Mutating an antibody Fv against the ParE toxin

The target was the ParE toxin of the bacterial type II toxin-antitoxin system parDE.

Target sequence: MGSENRIFTVVISEEAAQMLVSHARFLAQVSEAAAARLIEDFQSMAKSLEQFPERNPSLIDPLITPGKYRKLLLERYLLIYQIKGSVVCMDAIVNTRQNYGWLL

Starting Fv, with VH and VL each numbered sequentially: VH: EVQLVQSGAEVKKPGESLKISCKGSGYDFEKLETGWVRQMPGKGLEWMGDIIAAASEITYSEKFKVQVTISADKSISTAYLQWSSLKASDTAMYYCAREDFLELKEDFTGIDYWGQGTLVTVSS VL: DIVMTQTPLSLSVTPGQPASISCRSSQSLVDSKGNTYLHWYLQKPGQSPQLLIYKLSNRASGVPDRFSGSGSGTDFTLKISRVEAEDVGVYYCSQDLFFPITFGQGTKVEIK

The predicted pose of the binder on its target:
């Protein structure tokens, strides 16, 4: 439809929120500034998904149903989400150092 | 001054064990990753894995995961690369490298300092 | 694993002339903030590798401005505007966005 709702509600799942906290704790062992930067960058990128969430590529993996998830790459973290109607569901935040195919 | 000083060259026979070292100085060793890179004779560079001692976290390339053990002793700012049973195909130059993949230095990432290399020769 | 492909693998250059080395990655190395996780290293004869260019186009400390890096998400170029004798060695591109960290095959630069 040509006049679809341009503003989406972004929801962060409990699992994704726990993943963010875990990544921030890891970074804080080395640098509190790096941990704070991750939190700020995540909040900014999550908010950006309120508009044009379809702009980001689909997550393509042999273990994942095609087209179910989209990814947003923030430095060395993948923010994985779904679009369900007018809602963007943030389901996972994974580090690019890890094999994340099992997650989904 | 940042330095990475590696242990000396080794000549070994197949089946022997070996542990080579890399001592970092001039920086907070435990808060930056120390990686290991293999260069086989006449070949390019292969990343083997790294360790960040402050978080007790080791990452291996799958190719090397069961071939070597990476460890560190943060009390003496030293990282180690270890084989339990060497093969002739392990003959190579091994570099340690300082990495900053947690981006502690704003706007920087990657490997900025390399050790001098440790030549390991494994022959019958 | 991300494959890094360099061309040419060997380059023979007259001093003072330009040189250009191409690197291609099997996946985009750009994140959502526009950072490009592509680096260049120089290994001079008998020496350890040294960082030359990081994050696409930033020169490491002490690297002359005759070296420049550029590119897009998967196609990258290192240029030396005027090759000098001290530039001899093997040049490697590398990515560290995804693990394992991977390197190109290397480009050997020699002086004619």
């Amino acid at each position: 439809m040509g006049s679809e709702n341009r503003i989406f509600t972004v929801v962060i799942s409990e699992e994704a929120a726990q993943m963010l906290v875990s990544h921030a704790r890891f970074l804080a062992q080395v640098s509190e500034a790096a941990a704070a930067r991750l939190i700020e960058d995540f909040q900014s990128m999550a908010k950006s998904l309120e508009q044009f969430p379809e702009r980001n590529p689909s997550l393509i993996d042999p273990l994942i149903t095609p087209g179910k998830y989209r990814k947003l790459l923030l430095e060395r973290y993948l923010l994985i989400y779904q679009i369900k109607g007018s809602v963007v569901c943030m389901d996972a935040i994974v580090n690019t150092r890890q094999n994340y195919g099992w997650l989904l | 001054e940042v330095q990475l000083v590696q242990s000396g060259a080794e000549v070994k026979k197949p089946g022997e064990s070996l542990k080579i070292s890399c001592k970092g100085s001039g920086y907070d060793f435990e808060k930056l990753e120390t990686g290991w890179v293999r260069q086989m004779p006449g070949k390019g560079l292969e990343w083997m894995g790294d360790i960040i001692a402050a978080a007790s976290e080791i990452t291996y390339s799958e190719k090397f995961k069961v071939q070597v053990t990476i460890s560190a002793d943060k009390s003496i700012s030293t990282a180690y690369l270890q084989w339990s049973s060497l093969k002739a195909s392990d003959t190579a130059m091994y570099y340690c490298a300082r990495e900053d993949f947690l981006e502690l230095k704003e706007d920087f990432t990657g490997i900025d300092y390399w050790g001098q290399g440790t030549l390991v020769t494994v022959s019958s | 694993d991300i494959v890094m492909t360099q061309t040419p693998l060997s380059l023979s250059v007259t001093p003072g002339q330009p040189a250009s080395i191409s690197c291609r990655s099997s996946q985009s190395l750009v994140d959502s903030k526009g950072n490009t996780y592509l680096h260049w290293y120089l290994q001079k004869p008998g020496q350890s590798p040294q960082l030359l260019i990081y994050k696409l186009s930033n020169r490491a400390s002490g690297v002359p401005d005759r070296f420049s890096g550029s590119g897009s998400g998967t196609d990258f170029t290192l240029k030396i505007s005027r090759v000098e004798a001290e530039d001899v060695g093997v040049y490697y591109c590398s990515q560290d966005l995804f693990f394992p960290i991977t390197f190109g095959q290397g480009t050997k630069v020699e002086i004619k």

Every structure and binding outcome here came from computation, not experiment.

The first design carried VL S32F, and its predicted binding was on par with that of the parent, the best design so far. The serine had touched target L72 and hydrogen-bonded to the L73 backbone. Phenylalanine gave up the side-chain bond, kept the one between backbones and also reached target S44, M45, S48 and L74. The added packing may have just offset the lost bond. The starting Fv remained the parent.

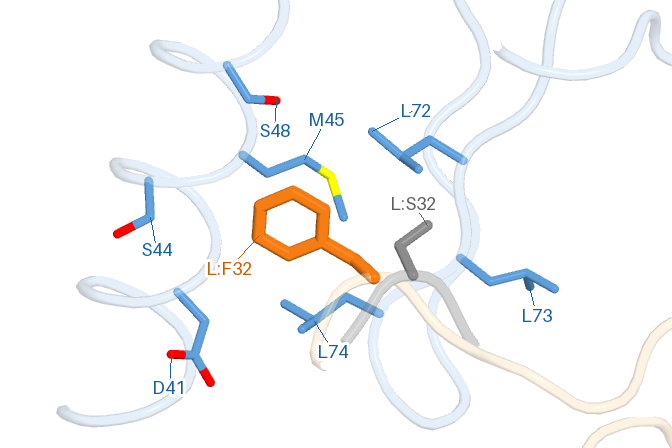
VL S32F beside target M45, S48 and L72 to L74, with the old side chain gray, the new one orange and target residues blue. The close-ups each come from a single predicted structure, whose polar contacts are dashed; the text counts only contacts that most of the models share.

VH F101W with VL S32I made little difference to predicted binding. Tryptophan preserved phenylalanine's packing and backbone hydrogen bond with target R76 and extended to R97, while isoleucine traded serine's hydroxyl for packing on target M45, L73 and L74. Target R76 gained a contact from VL L97 but lost its hydrogen bond to VH T109. Neither mutation was kept.

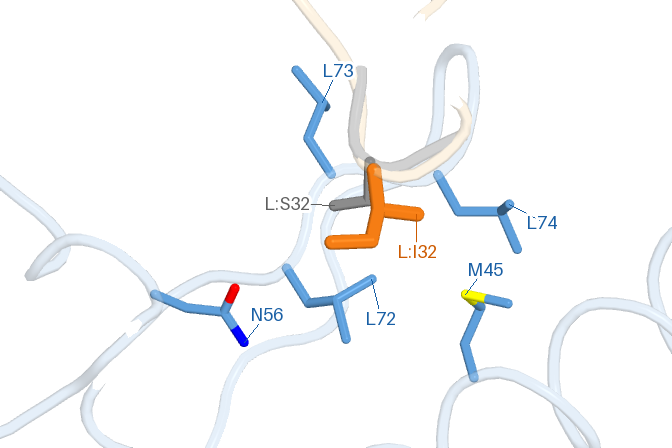
VL S32I with target M45, N56 and L72 to L74.

VH K31M with VH A55H seemed to diminish predicted affinity sharply. In the parent, the lysine lay against target V30 and the alanine against F26, a turn apart on one helix. The variant could not be placed reliably, so crowding by the histidine was only a guess, and either mutation could have been responsible.

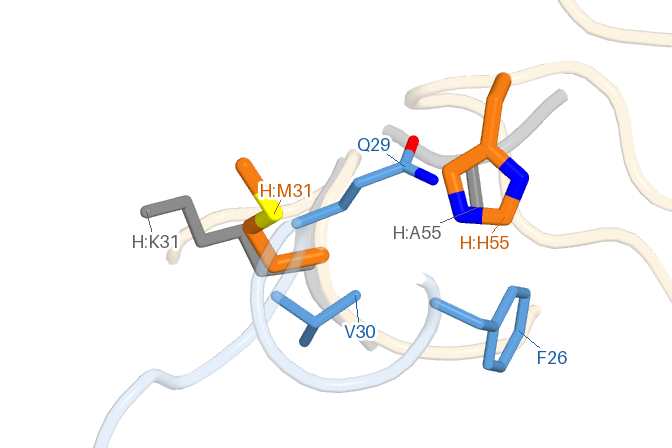
VH K31M and A55H laid onto the parent's pose, near target F26, Q29 and V30.

Modelled binding by the VL D31Y variant trailed far behind the parent's. The aspartate, in CDR-L1, had fitted against target L73 and E75 and hydrogen-bonded to the E75 backbone. No dependable structure emerged with tyrosine, but a bulky ring would plausibly struggle to replace a short acceptor so close to the target's main chain.

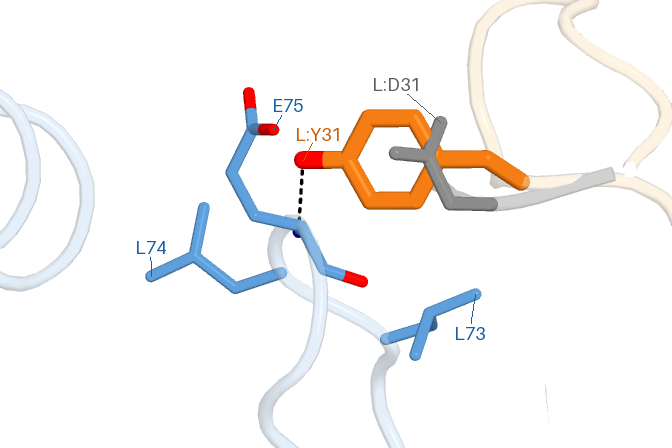
VL D31Y next to target L73, L74 and E75.

In the variant combining VL Y37G and F99D, predicted recognition of the target was poorer. The tyrosine had rested on target E75 and R76, and the phenylalanine on R97. The new binding mode was uncertain. Aromatic rings make good partners for arginine, and removing two probably stripped away useful packing.

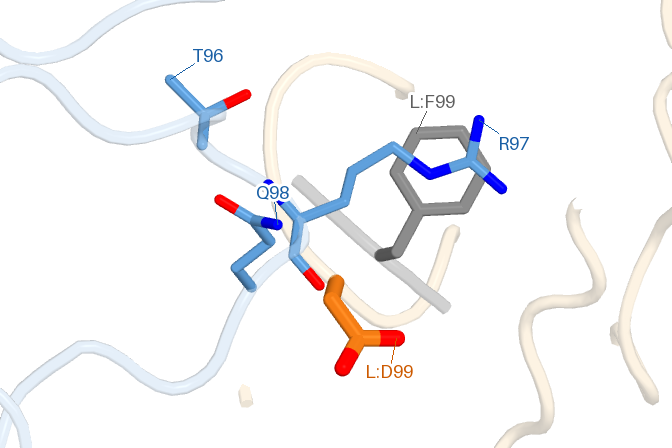
VL F99D with target T96, R97 and Q98.

The VL D31F variant was predicted to bind far worse. Phenylalanine could not supply the aspartate's hydrogen bond to the target E75 backbone, and again the complex was poorly defined. Since tyrosine had fared similarly, the likely trouble was the ring itself, the loss of the carboxylate, or both.

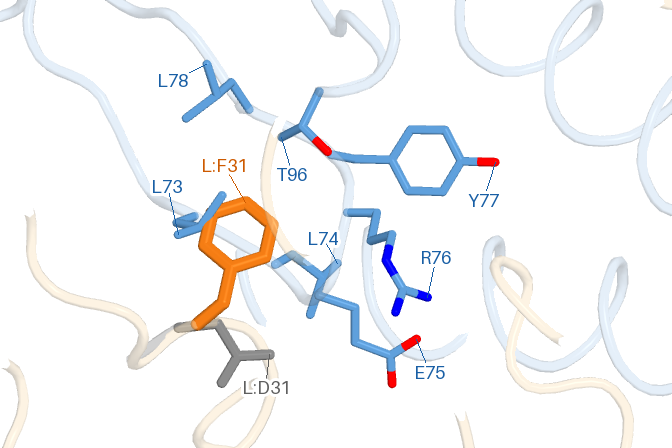
VL D31F laid onto the parent's pose, among target L73 to L78 and T96.

Next came VH T59V with VL K33E, whose computed binding was weaker than the parent's. The threonine had hydrogen-bonded to target R97, and the lysine had formed salt bridges with target D41 and E75. With no trustworthy geometry for the variant, chemistry suggested two possible costs: valine lacked the hydroxyl, and glutamate would have faced two other acids.

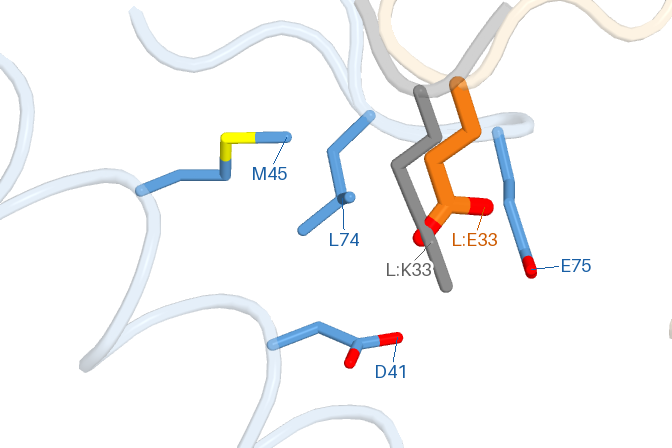
VL K33E beside target D41, M45, L74 and E75.

VH D50G with VL F99Y left predicted binding essentially unchanged. Glycine gave up the aspartate's salt bridge to target R97, while tyrosine lay against that arginine as phenylalanine had. VH F108 picked up target R76, and contacts with target L27, V30 and R37 dropped away. The bridge thus looked dispensable, at least alongside the tyrosine. The parent stayed as it was.

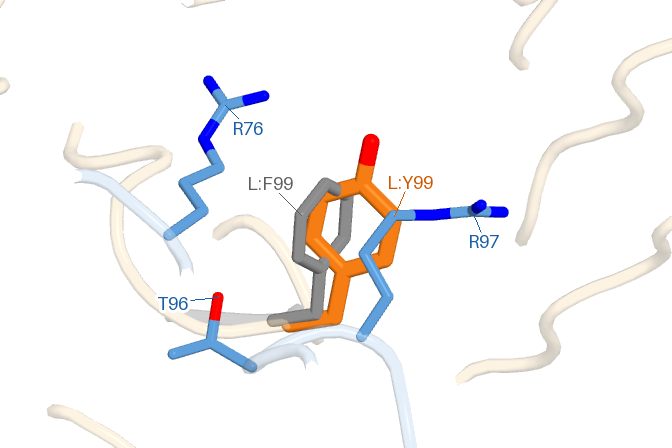
VL F99Y with target R76, T96 and R97.

VH E57Q with VL I101V appeared to enhance predicted affinity. Glutamine touched target F26 just as glutamate had, and neither residue at VL 101 made lasting contact with the target. Elsewhere, VH A55 reached target Q29 and VL L97 reached target R76. A neutral amide may suit an aromatic neighbour better than a charge does, but the contacts did not really explain the gain. Both mutations went into the new parent.

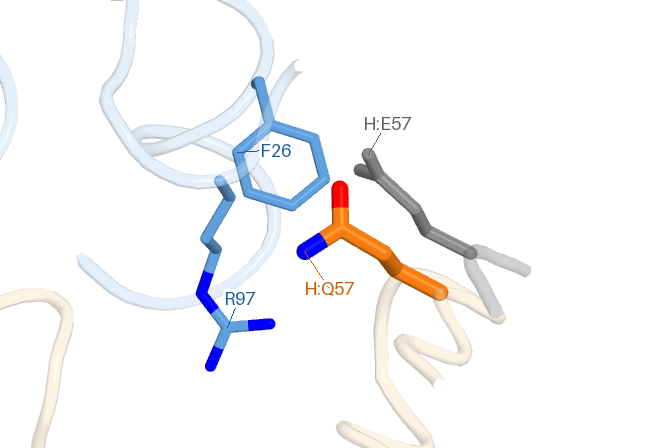
VH E57Q with target F26 and R97.

Computed binding by the design with VH A55H and F101D fell far short of the new parent's. The alanine had touched target F26 and Q29, and the CDR-H3 phenylalanine had covered target R76. No reliable arrangement was found. Histidine at VH 55 had now featured in two large losses, but never alone, and removing the ring could have mattered as much.

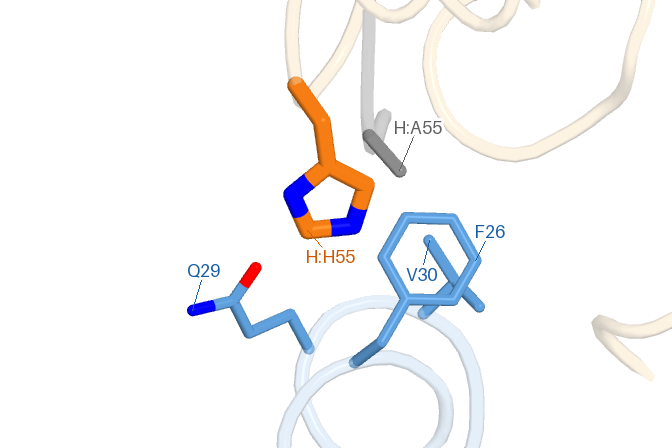
VH A55H near target F26, Q29 and V30.

With VH A55L and VL D31N, modelled recognition was poorer than in the parent. Leucine added target V30 to alanine's contacts, but VH I52 lost its hold on that same residue. Asparagine still hydrogen-bonded to target E75, though without the aspartate's bond to its backbone or packing against it. VL L97 and F98 also slipped off target R76 and T96, respectively. The new contacts perhaps displaced better ones, and both mutations were dropped.

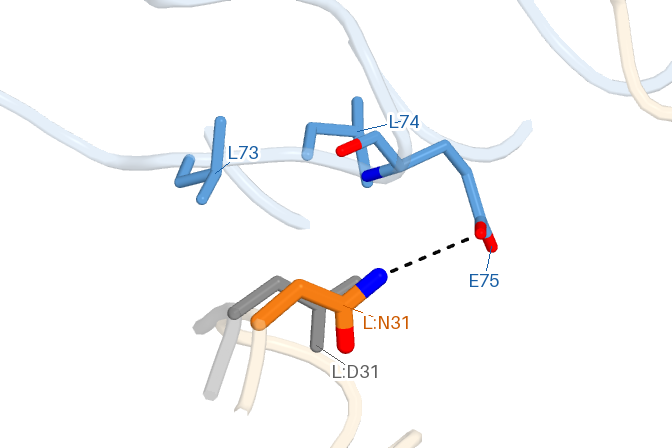
VL D31N beside target L73, L74 and E75.

The variant with VH D50E and E103R was predicted to bind worse. The longer acid at VH 50 kept the salt bridge to target R97. At VH 103, glutamate had paired with target R76 despite lying near E75. Arginine instead bridged to target D41 and E75, but came close to the positive R37, and VH T109 lost its hydrogen bond to target R76. Loosening the grip on R76 may have outweighed the new bridges, although the two mutations were not separated.

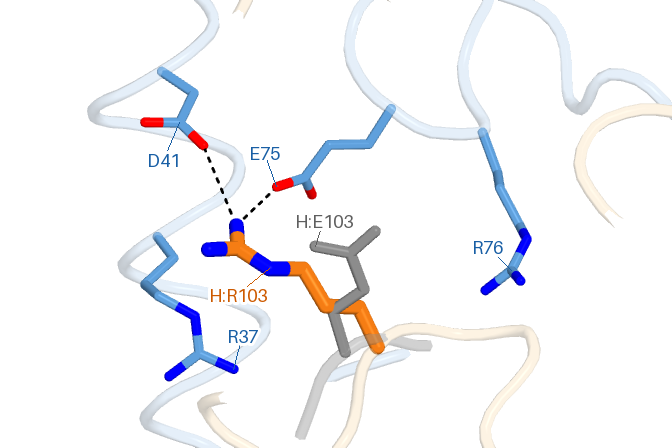
VH E103R among target R37, D41, E75 and R76.

VL S32F was then assessed on the current parent, and its predicted binding was stronger. Phenylalanine again replaced serine's side-chain hydrogen bond with packing on target M45, S48 and L74, retaining the L72 contact and the backbone pairing with L73. VL K33 also settled against target D41, and VL F99 against target R76. This largely hydrophobic patch plausibly suited a ring, though the contacts left unclear why it helped only once VH E57Q and VL I101V were present. This design became the parent.

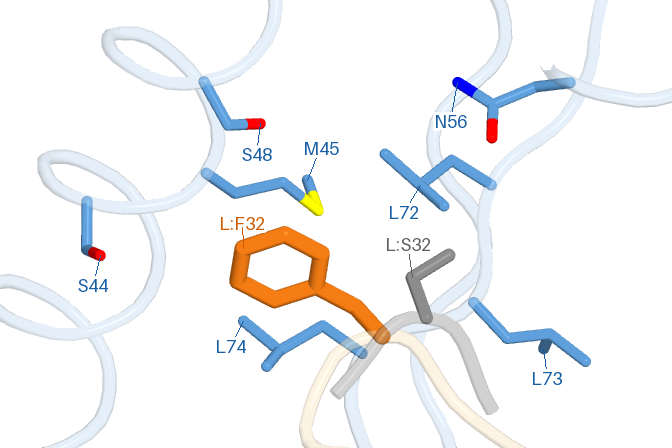
VL S32F with target S44, M45, S48 and L72 to L74.

VH A54Y with VH A55S made predicted binding stronger. Alanine at VH 54 had only grazed target Q29 and V30, whereas tyrosine lay against both. Serine kept VH 55 small and in contact with target F26. VH Q57 lost target F26 and VH L104 lost target V30. Better coverage of the helix by the ring was a reasonable explanation, but the gain belonged to the pair, and both were carried forward.

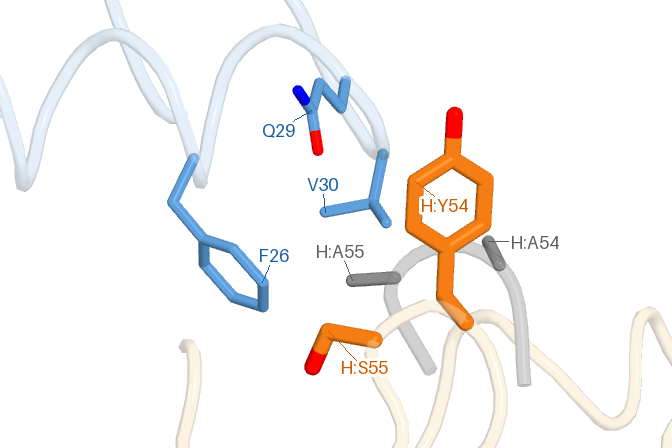
VH A54Y and A55S beside target F26, Q29 and V30.

VH D50W seemed to reduce computed affinity greatly. It removed the salt bridge to target R97, and the variant had no well-defined placement. Because glycine had been tolerated here, albeit with VL F99Y in an earlier parent, tryptophan's bulk was a likelier cause than the missing charge alone.

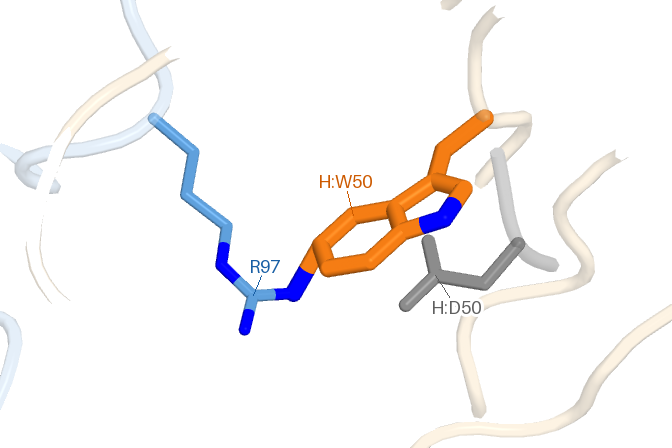
VH D50W next to target R97.

Predicted binding by the design with VL L97H and F98L lagged far behind the parent's. Histidine still touched target L73 but lost the original leucine's packing on R76 and backbone hydrogen bond to T96. Leucine at VL 98 kept phenylalanine's contact with target L73 and added T96. VL F99 came off target R76 and VL D31 stopped packing on target E75, suggesting a disturbance that spread beyond the two CDR-L3 positions.

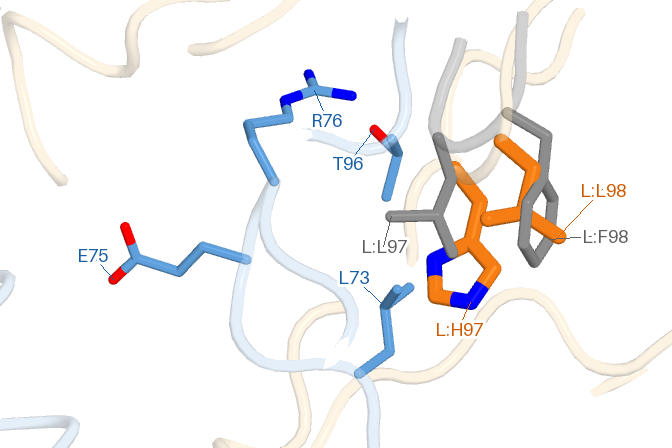
VL L97H and F98L with target L73, E75, R76 and T96.

In the VH K31Y variant, predicted recognition was far poorer. Tyrosine touched target V30 as lysine had, and neighbouring loops even gained packing on that helix. However, target R76 lost both its hydrogen bond with the VH F101 backbone and its contact with VL L97. The ring may have shifted the Fv at that arginine's expense, though the local contacts did not explain so large a drop.

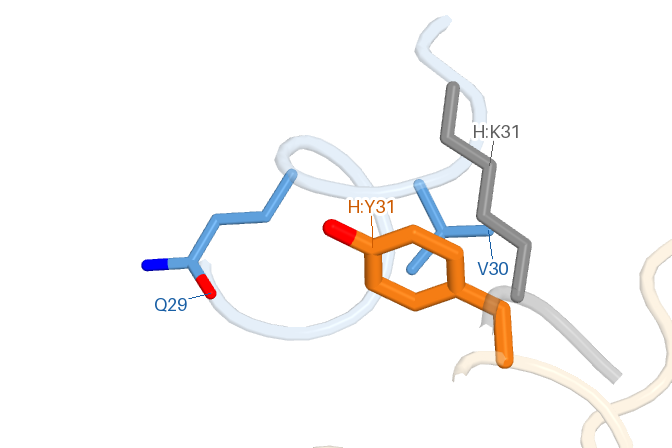
VH K31Y near target Q29 and V30.

The best design overall carried VH A54Y, A55S and E57Q with VL S32F and I101V. It was predicted to bind far better than the starting Fv, and its interface was modelled with confidence.

Final sequence: VH: EVQLVQSGAEVKKPGESLKISCKGSGYDFEKLETGWVRQMPGKGLEWMGDIIAYSSQITYSEKFKVQVTISADKSISTAYLQWSSLKASDTAMYYCAREDFLELKEDFTGIDYWGQGTLVTVSS VL: DIVMTQTPLSLSVTPGQPASISCRSSQSLVDFKGNTYLHWYLQKPGQSPQLLIYKLSNRASGVPDRFSGSGSGTDFTLKISRVEAEDVGVYYCSQDLFFPVTFGQGTKVEIK

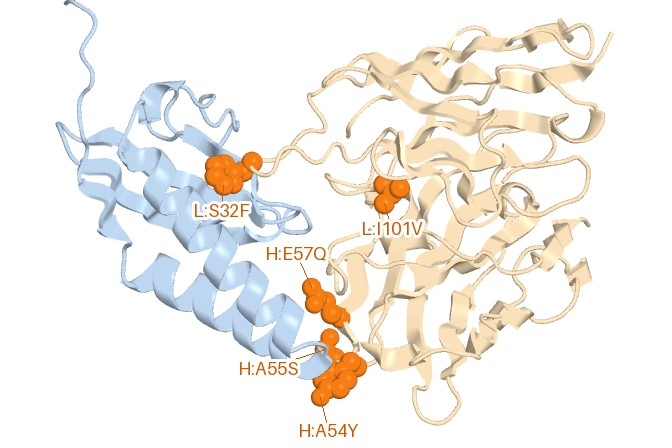
The whole final complex, with the target pale blue, the Fv pale orange and side chains that differ from the start as orange spheres.

The predictions favored a binder that held two target arginines closely. Target R76 took salt bridges from VH E103 and VL D96, a hydrogen bond from VH T109, and aromatic or aliphatic packing from VH F101 and VL Y37, L97 and F99. Target R97 took acids at VH 33 and 50, a hydroxyl at VH 59 and a ring at VL 99. Along target L72 to E75, the preferred arrangement was aspartate at VL 31 for the backbone, phenylalanine at VL 32 for the hydrophobic patch, and lysine at VL 33 for target D41 and E75. Against the target helix bearing F26 and V30, it was lysine at VH 31, leucine at VH 102 and tyrosine at VH 54 beside a small residue at VH 55, with neutral glutamine nearby at VH 57.

The predictions most clearly disfavored aromatic rings at VL 31, VH 31 and VH 50. Paired mutations argued more tentatively against enlarging VH 55, reversing the charge at VL 33 or VH 103, and removing the hydrophobic cover around target R76 and R97. Extra contacts alone did not ensure better predicted binding.